# Design review: a nanobody against a streptococcal ACT domain-containing protein

An aspartate sits partway along an exposed strand of the target, an ACT domain-containing protein from Streptococcus, and presents its negative charge between two isoleucines. The nanobody's CDR3 loop pairs with this strand and lays side chains against a neighbouring helix. All structures here are computed, so every effect on binding is a prediction rather than a measurement.

Target sequence: MEKTTFFSSGQTVRHLVIDLPKDRKDEKLIRHILHQFCRDIELVSLKSGHSGEHLTLTYQIDLNSDDDDVLLTDELVKHIADIDISMTKLAKKKKNL

Starting nanobody: QVQLVETGGGLVQAGGSLRLSCAASGNSFSLYTMGWYRQAPGKQRELVAAITSDGSTNYADSVQGRFTISRDNAKNAVYLQMNSLTPEDTAVYFCNARLFLRGDTIIARDYWGQGTQVTVSS

Modelled complex:
Amino acid sequence: MEKTTFFSSGQTVRHLVIDLPKDRKDEKLIRHILHQFCRDIELVSLKSGHSGEHLTLTYQIDLNSDDDDVLLTDELVKHIADIDISMTKLAKKKKNL
Amino acid sequence: QVQLVETGGGLVQAGGSLRLSCAASGNSFSLYTMGWYRQAPGKQRELVAAITSDGSTNYADSVQGRFTISRDNAKNAVYLQMNSLTPEDTAVYFCNARLFLRGDTIIARDYWGQGTQVTVSS
């Protein structure tokens, strides 16, 4: 399945890192919240934290709007305890096949 | 990462006082907004008091004038002085640390202690 991301602006694409307690039920809630704000969601990696008690999820996402970055972040923090979020703009997506 | 440990809970008679302490581990304590929340059986967790990094405070209406939040950035600690306690104040009290930074990278963090029980007898 190709995606037309060749001319995707860097304004809406984000690298999203979420660190949270090792509890798989939060992952479904995270994906539900992401779907509210993102036209595209790619889970890039899922790794255990240093102590094995935390999970680090790395997503590449394309927001519906550039202005949704704060709103998405607030919604995640509001619903998920013990969460650590880092969201960085990406200049462009490399997948041009 | 921040770990939060609450102390100072216990049993107290109505009209009494209690002081809760929360010790925080980790870096950058002075940047966090610190808060106390409480949860009674069968109820949702509710904000009791919060104190920002610059020392501004906010209180739930039900505790205004009776409770005082404070912080000591040198000791990485936040406190809740509770006076004129009533049975309606009975709950598990949780310490919270929250950080939200905007810039080229948005950083949002939200950490909770395990809670300390406060029981106010009539």

The aspartate is target D84, on the strand running from D82 to K89, and the target helix presents D69, V70, T73, D74 and V77. Residues numbered 100 and above belong to the binder, and every substitution falls in CDR3.

At the start, binder I106, A108 and D110 form backbone hydrogen bonds with the strand, while F100, R102, I106 and D110 rest against the helix. R109 makes a salt bridge with target D84, and Y111 hydrogen-bonds to the same residue. Each variant is built on and compared with the reference, meaning the best design so far.

## 1. R109E

Predicted binding after R109E is far weaker. The arginine pairs with target D84, whereas glutamate brings a second negative charge to that spot. The variant has no reliably modelled pose, so repulsion is an inference from the chemistry. The starting design remains the reference.

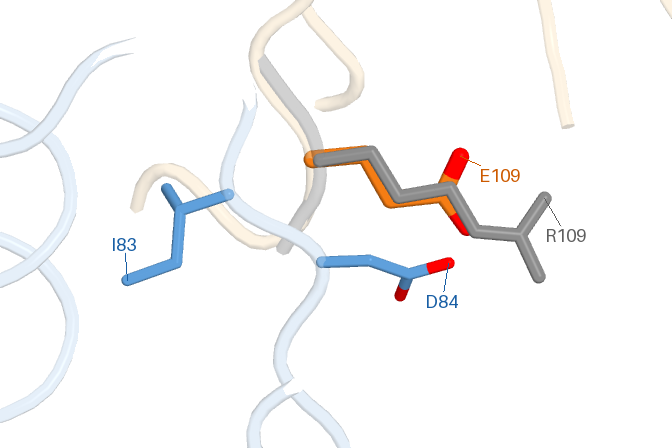
R109E is overlaid on the earlier pose, with the old side chain in gray, the new one in orange, and target I83 and D84 in blue. In every panel, a dashed line is a polar contact in that particular model; the text follows the consensus of the predictions, so the two can differ.

## 2. R102D+I106N

R102D+I106N brings a large predicted loss in complex formation. In the reference, R102 leans on target V70, and I106 lies against D69 and T73 while its backbone bonds to M87. The variant cannot be placed with confidence. An added acid near an acidic helix and a polar amide in place of a hydrophobic side chain could each be responsible.

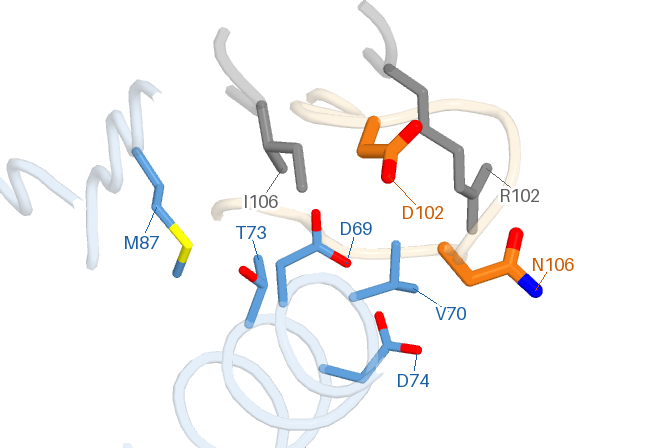
R102D+I106N is overlaid on the earlier pose beside target D69, V70, T73, D74 and M87.

## 3. D110N+Y111H

Bearing D110N+Y111H, the binder is predicted to bind the target more strongly. N110 keeps the aspartate's contact with target V77 and its backbone bonds to D82 and I83. H111 preserves the hydrogen bond to target D84 and adds contact with D82, although R109 loses its salt bridge.

Removing a negative charge beside an acidic strand plausibly helps, as may the histidine's added contact, but the two effects cannot be separated. Both substitutions are carried forward in the new reference.

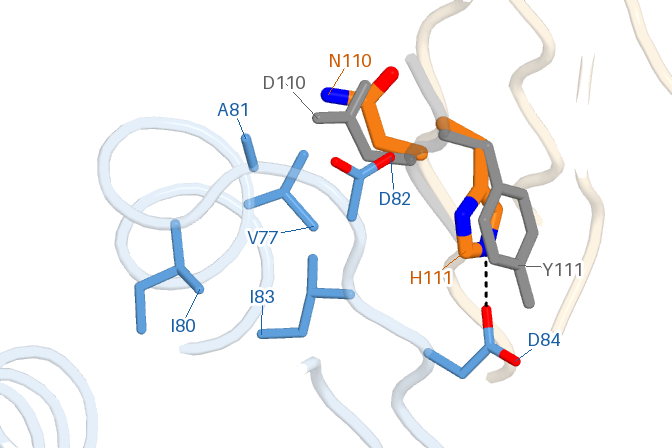
D110N+Y111H is shown with target V77, I80, A81, D82, I83 and D84.

## 4. R102F+I106L

The modelled interaction of the R102F+I106L variant loses much of its strength against the reference. F102 still touches target V70, and L106 meets D69, V70, T73 and M87 as the isoleucine does. The differences lie elsewhere: F100 leaves target V70, and both the N110 backbone bond and the H111 contact with target D82 disappear. The new side-chain shapes may shift how the whole loop sits.

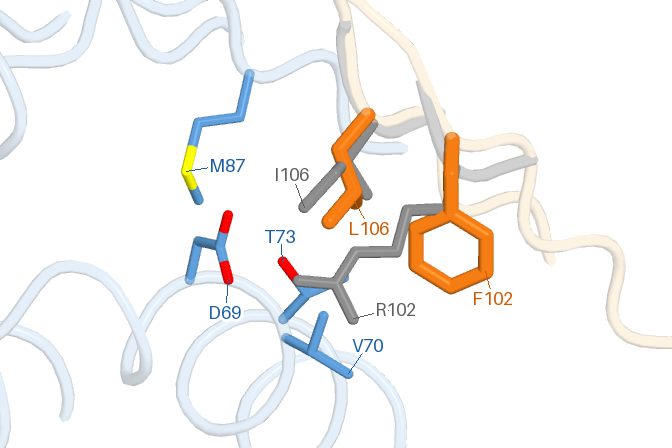
R102F+I106L is shown with target D69, V70, T73 and M87.

## 5. R109I

The R109I mutant is expected to bind far less avidly than the reference. Both side chains lie against target D84, so the contacts do not explain the loss. One possibility is that a branched hydrocarbon screens the carboxylate from water while offering it no polar partner.

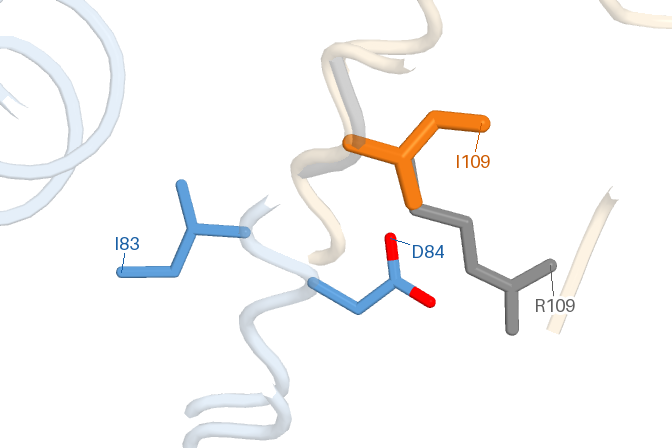
R109I appears next to target I83 and D84.

## 6. I106Y+R109M

Computed binding after I106Y+R109M is far weaker. The reference fits I106 against target D69, V70 and T73 and sets R109 beside D84, but the variant finds no dependable pose. Tyrosine may be too bulky for the space by the helix, and methionine may be a poor neighbour for the aspartate. Neither can be blamed alone.

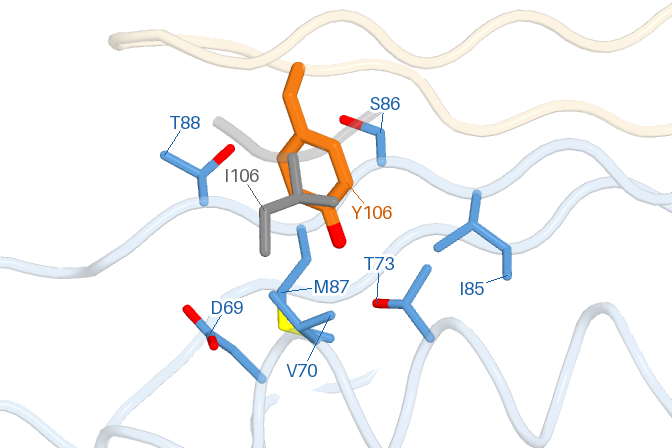
I106Y is overlaid on the earlier pose among target D69, V70, T73, I85, S86, M87 and T88.

## 7. F100L+R109P

For F100L+R109P, the predicted consequence is a large loss of binding. F100 touches target V70 and R109 touches D84 in the reference, while the variant's placement is too uncertain to assign contacts. Proline generally disrupts strands, and here it lands between A108 and N110, both of which pair with the target backbone. The smaller leucine may also reach the helix less well.

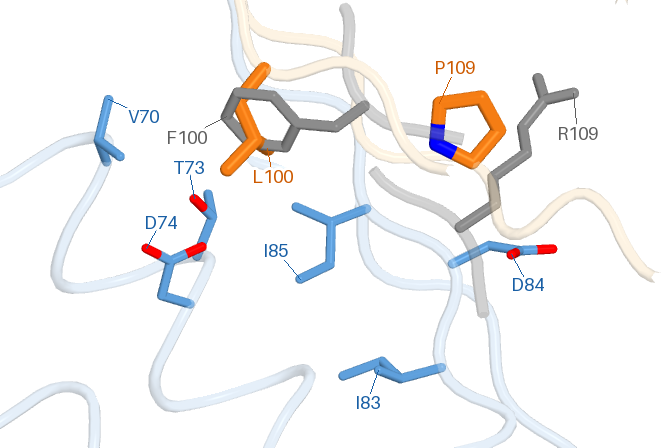
F100L+R109P is shown with target V70, T73, D74, I83, D84 and I85.

## 8. F100P

Carrying F100P, the binder is predicted to bind much less strongly. The aromatic ring that rests on target V70 is gone, and no trustworthy pose emerges. This single substitution shows that the position is sensitive, though the cause could be lost packing, proline's restriction of the backbone, or both.

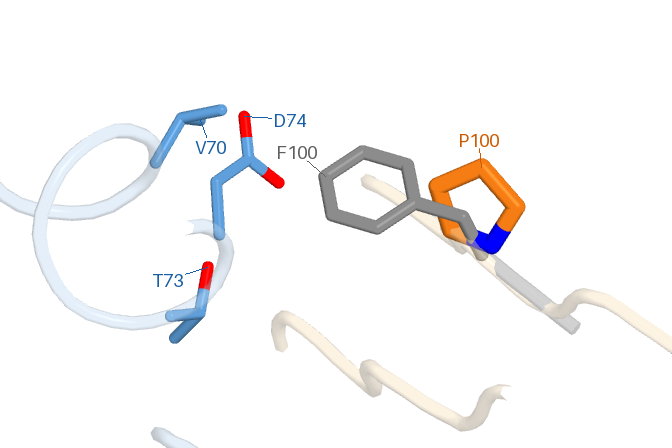
F100P appears beside target V70, T73 and D74.

## 9. F100L+I106R

The computed interaction of the F100L+I106R variant falls far below that of the reference. L100 has no stable contact with the target, whereas phenylalanine reaches V70. R106 keeps target T73 and the backbone bond to M87 and forms a salt bridge with D69, but it too gives up V70. Binder A108 gains contact with target I85. These additions apparently cannot make up for the hydrophobic packing lost at the helix.

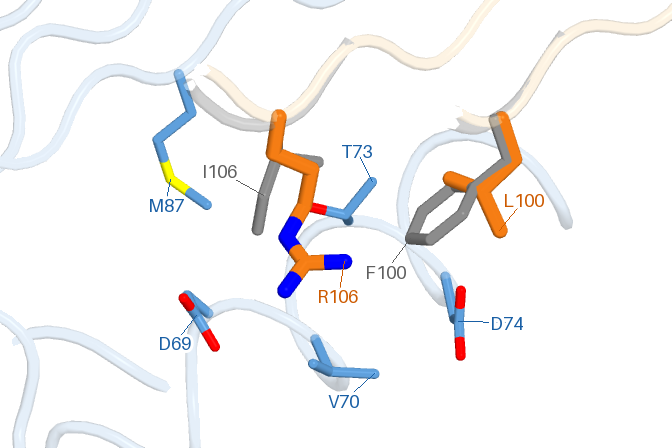
F100L+I106R is shown with target D69, V70, T73, D74 and M87.

## 10. D104Q+T105H

The D104Q+T105H mutant is expected to bind less avidly than the reference. Residue 104 only grazes target M87, T88 and K89 in either form, and H105 keeps threonine's hydrogen bond and packing with T88. The contacts offer no explanation for the decline, nor any indication of which substitution causes it.

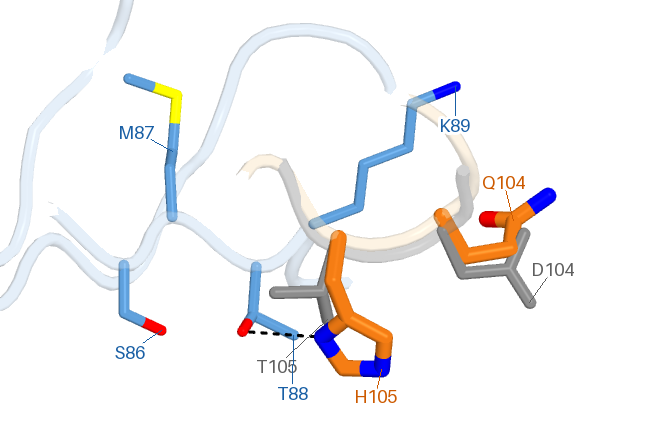
D104Q+T105H is shown with target S86, M87, T88 and K89.

## 11. I107Y+H111I

Modelled binding after I107Y+H111I is far weaker. I107 merely brushes target I85, and the tyrosine settles against S86. I111, however, loses the histidine's contact with target D82 and its hydrogen bond to D84. Its neighbours loosen too: N110 leaves target V77, and both N110 and framework residue W112 lose backbone hydrogen bonds to D82. This end of the strand pairing appears to fray.

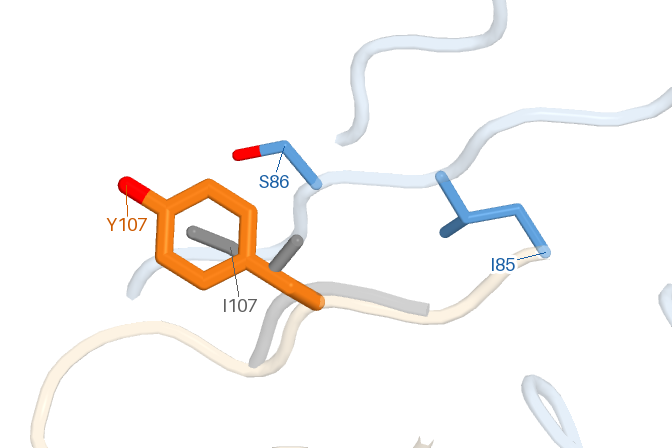
I107Y appears beside target I85 and S86.

## 12. I106F+N110R

I106F+N110R has a large predicted cost for complex formation. F106 retains target D69, V70 and the backbone bond to M87, but trades packing against T73 for packing against M87. R110 stays on target V77 and hydrogen-bonds to the backbone of V77, I80 and A81. It also loses its own backbone bond to D82, and H111 slips off that residue. Either larger side chain may displace the loop enough to outweigh the new bonds.

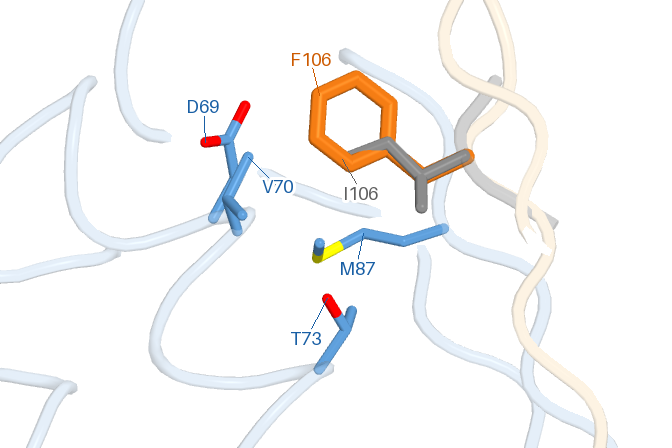
I106F is shown with target D69, V70, T73 and M87.

## 13. I106A+I107V

With I106A+I107V, the binder is predicted to hold the target much less strongly. A106 keeps the backbone bond to target M87 but no longer reaches D69, V70 or T73. V107, like the isoleucine, makes only glancing contact with target I85, while A108 gains packing there. The space left against the helix is the likelier cause, although this pair alone does not establish it.

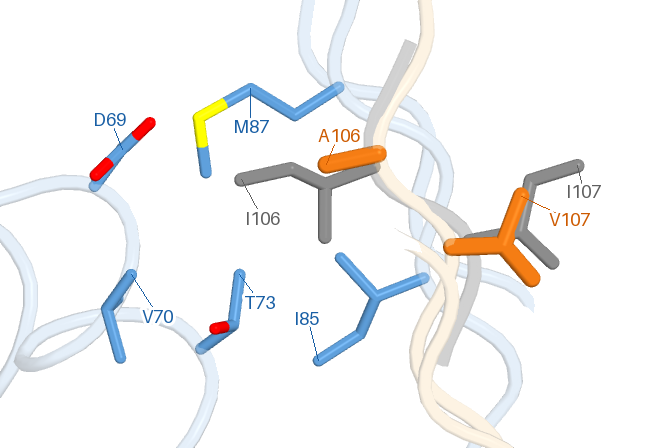
I106A+I107V is shown with target D69, V70, T73, I85 and M87.

## 14. D104S+N110F

The predicted interaction of the D104S+N110F variant loses strength against the reference. S104 remains at the fringe of target M87, T88 and K89, and F110 keeps the contact with V77 and the backbone bonds to D82 and I83. The unchanged contacts leave the result unexplained, though position 110 may suit a compact amide better than a large ring.

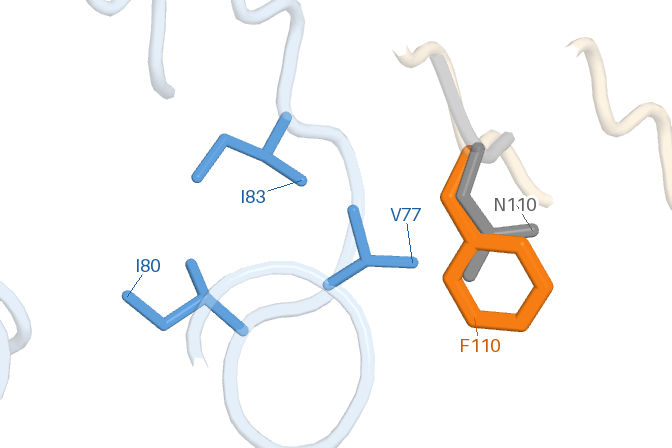
N110F appears beside target V77, I80 and I83.

## 15. H111I

The H111I mutant is expected to bind less avidly than the reference. Isoleucine hardly reaches target D82, and its side chain cannot hydrogen-bond to D84, which suggests that these acids favor a polar partner. The R109 salt bridge with target D84 returns without rescuing the design. The loss is smaller than for I107Y+H111I, so the tyrosine appears to add harm in that pairing.

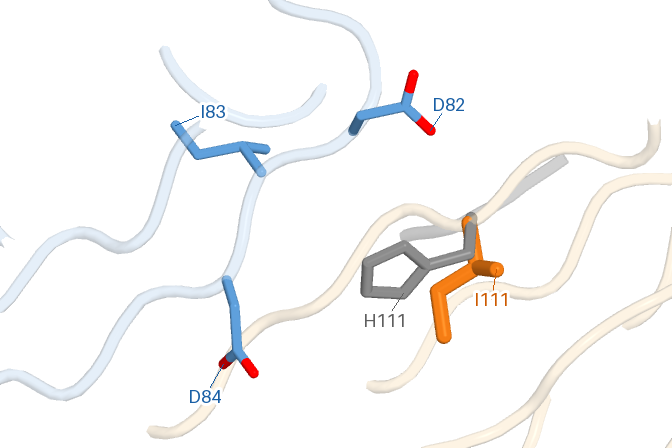
H111I is shown with target D82, I83 and D84.

## 16. I107V

Predicted binding after I107V is about the same. Either side chain only skims target I85, so trimming it apparently costs little, and the reference keeps I107. This result also points to I106A as the main source of the large loss in variant 13.

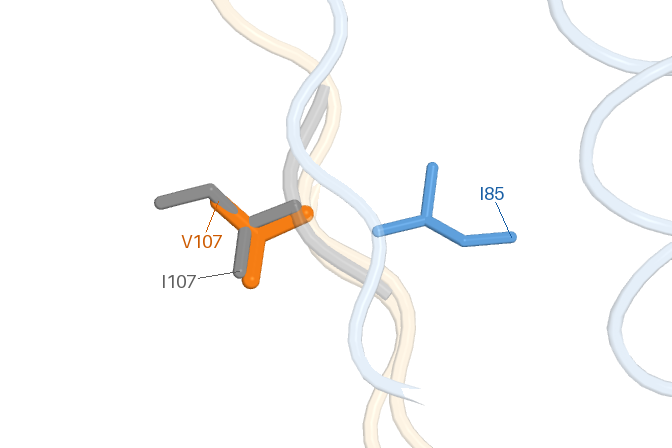
I107V appears next to target I85.

## 17. R109S

R109S yields a predicted gain in complex formation. Serine lies against target D84 just as arginine does, so the contacts do not reveal why. The arginine has no salt bridge in the reference, and a small polar residue may suit the spot without the cost of ordering a long side chain. That reading also fits the losses with acidic glutamate and the nonpolar replacements. R109S is carried forward in the new reference.

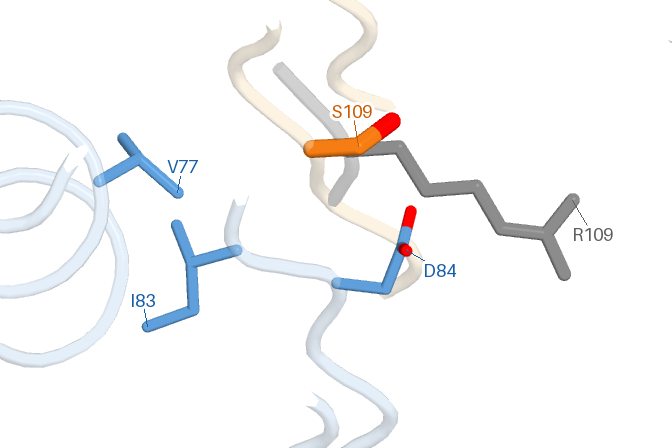
R109S is shown with target V77, I83 and D84.

## 18. T105S

Bearing T105S, the binder is predicted to bind with essentially unchanged strength. Serine preserves the hydrogen bond to target T88, which suggests that threonine's methyl group contributes little. The reference keeps T105.

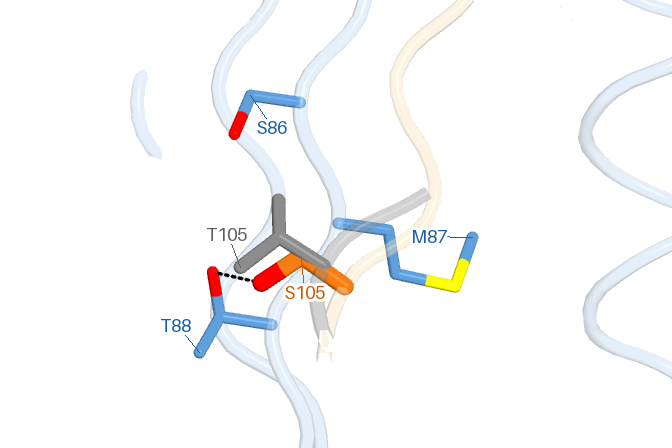
T105S appears beside target S86, M87 and T88.

## The final design and what the target favors

The best design overall carries R109S+D110N+Y111H and is predicted to bind far better than the start, with a confidently modelled interface.

Final sequence: QVQLVETGGGLVQAGGSLRLSCAASGNSFSLYTMGWYRQAPGKQRELVAAITSDGSTNYADSVQGRFTISRDNAKNAVYLQMNSLTPEDTAVYFCNARLFLRGDTIIASNHWGQGTQVTVSS

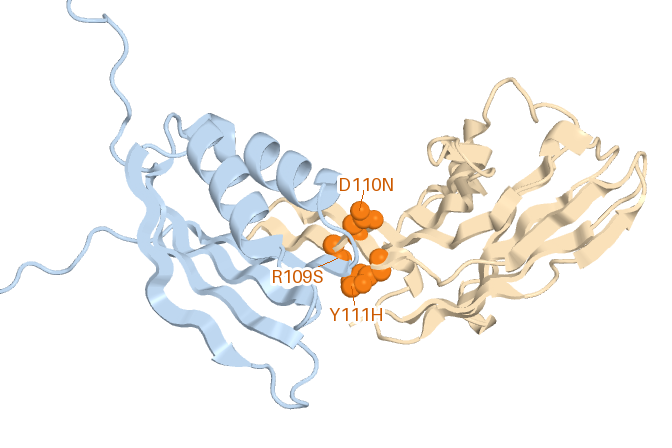
The whole final complex is shown with the target in pale blue, the binder in pale orange, and the side chains of R109S+D110N+Y111H as orange spheres.

The predictions favor a CDR3 that extends the target's sheet, with the backbones of binder I106, A108 and N110 bonded to target M87, I85, I83 and D82. The binder's framework adds contacts from Q1 to target D19 and H54, and from W112 to target A81 and D82.

Against the target helix around V70 and T73, they favor aromatic F100 and branched, hydrophobic I106, with R102 alongside. Every variant replacing I106 fares far worse, although each also carries a second substitution. Near the acidic target residues D82 and D84, they favor polar side chains without negative charge: serine at 109, asparagine at 110 and histidine at 111, the last two introduced only as a pair. A salt bridge to D84 appears dispensable. Position 105 accepts threonine or serine, and position 107 accepts isoleucine or valine.

The predictions argue against an acid at 109, aliphatic side chains at 109 or 111, and proline at 100. More tentatively, because the evidence comes from paired substitutions, they also disfavor proline at 109 and extra bulk at 106, 107 or 110. New side-chain contacts do not appear to pay when they come at the expense of helix packing or backbone pairing.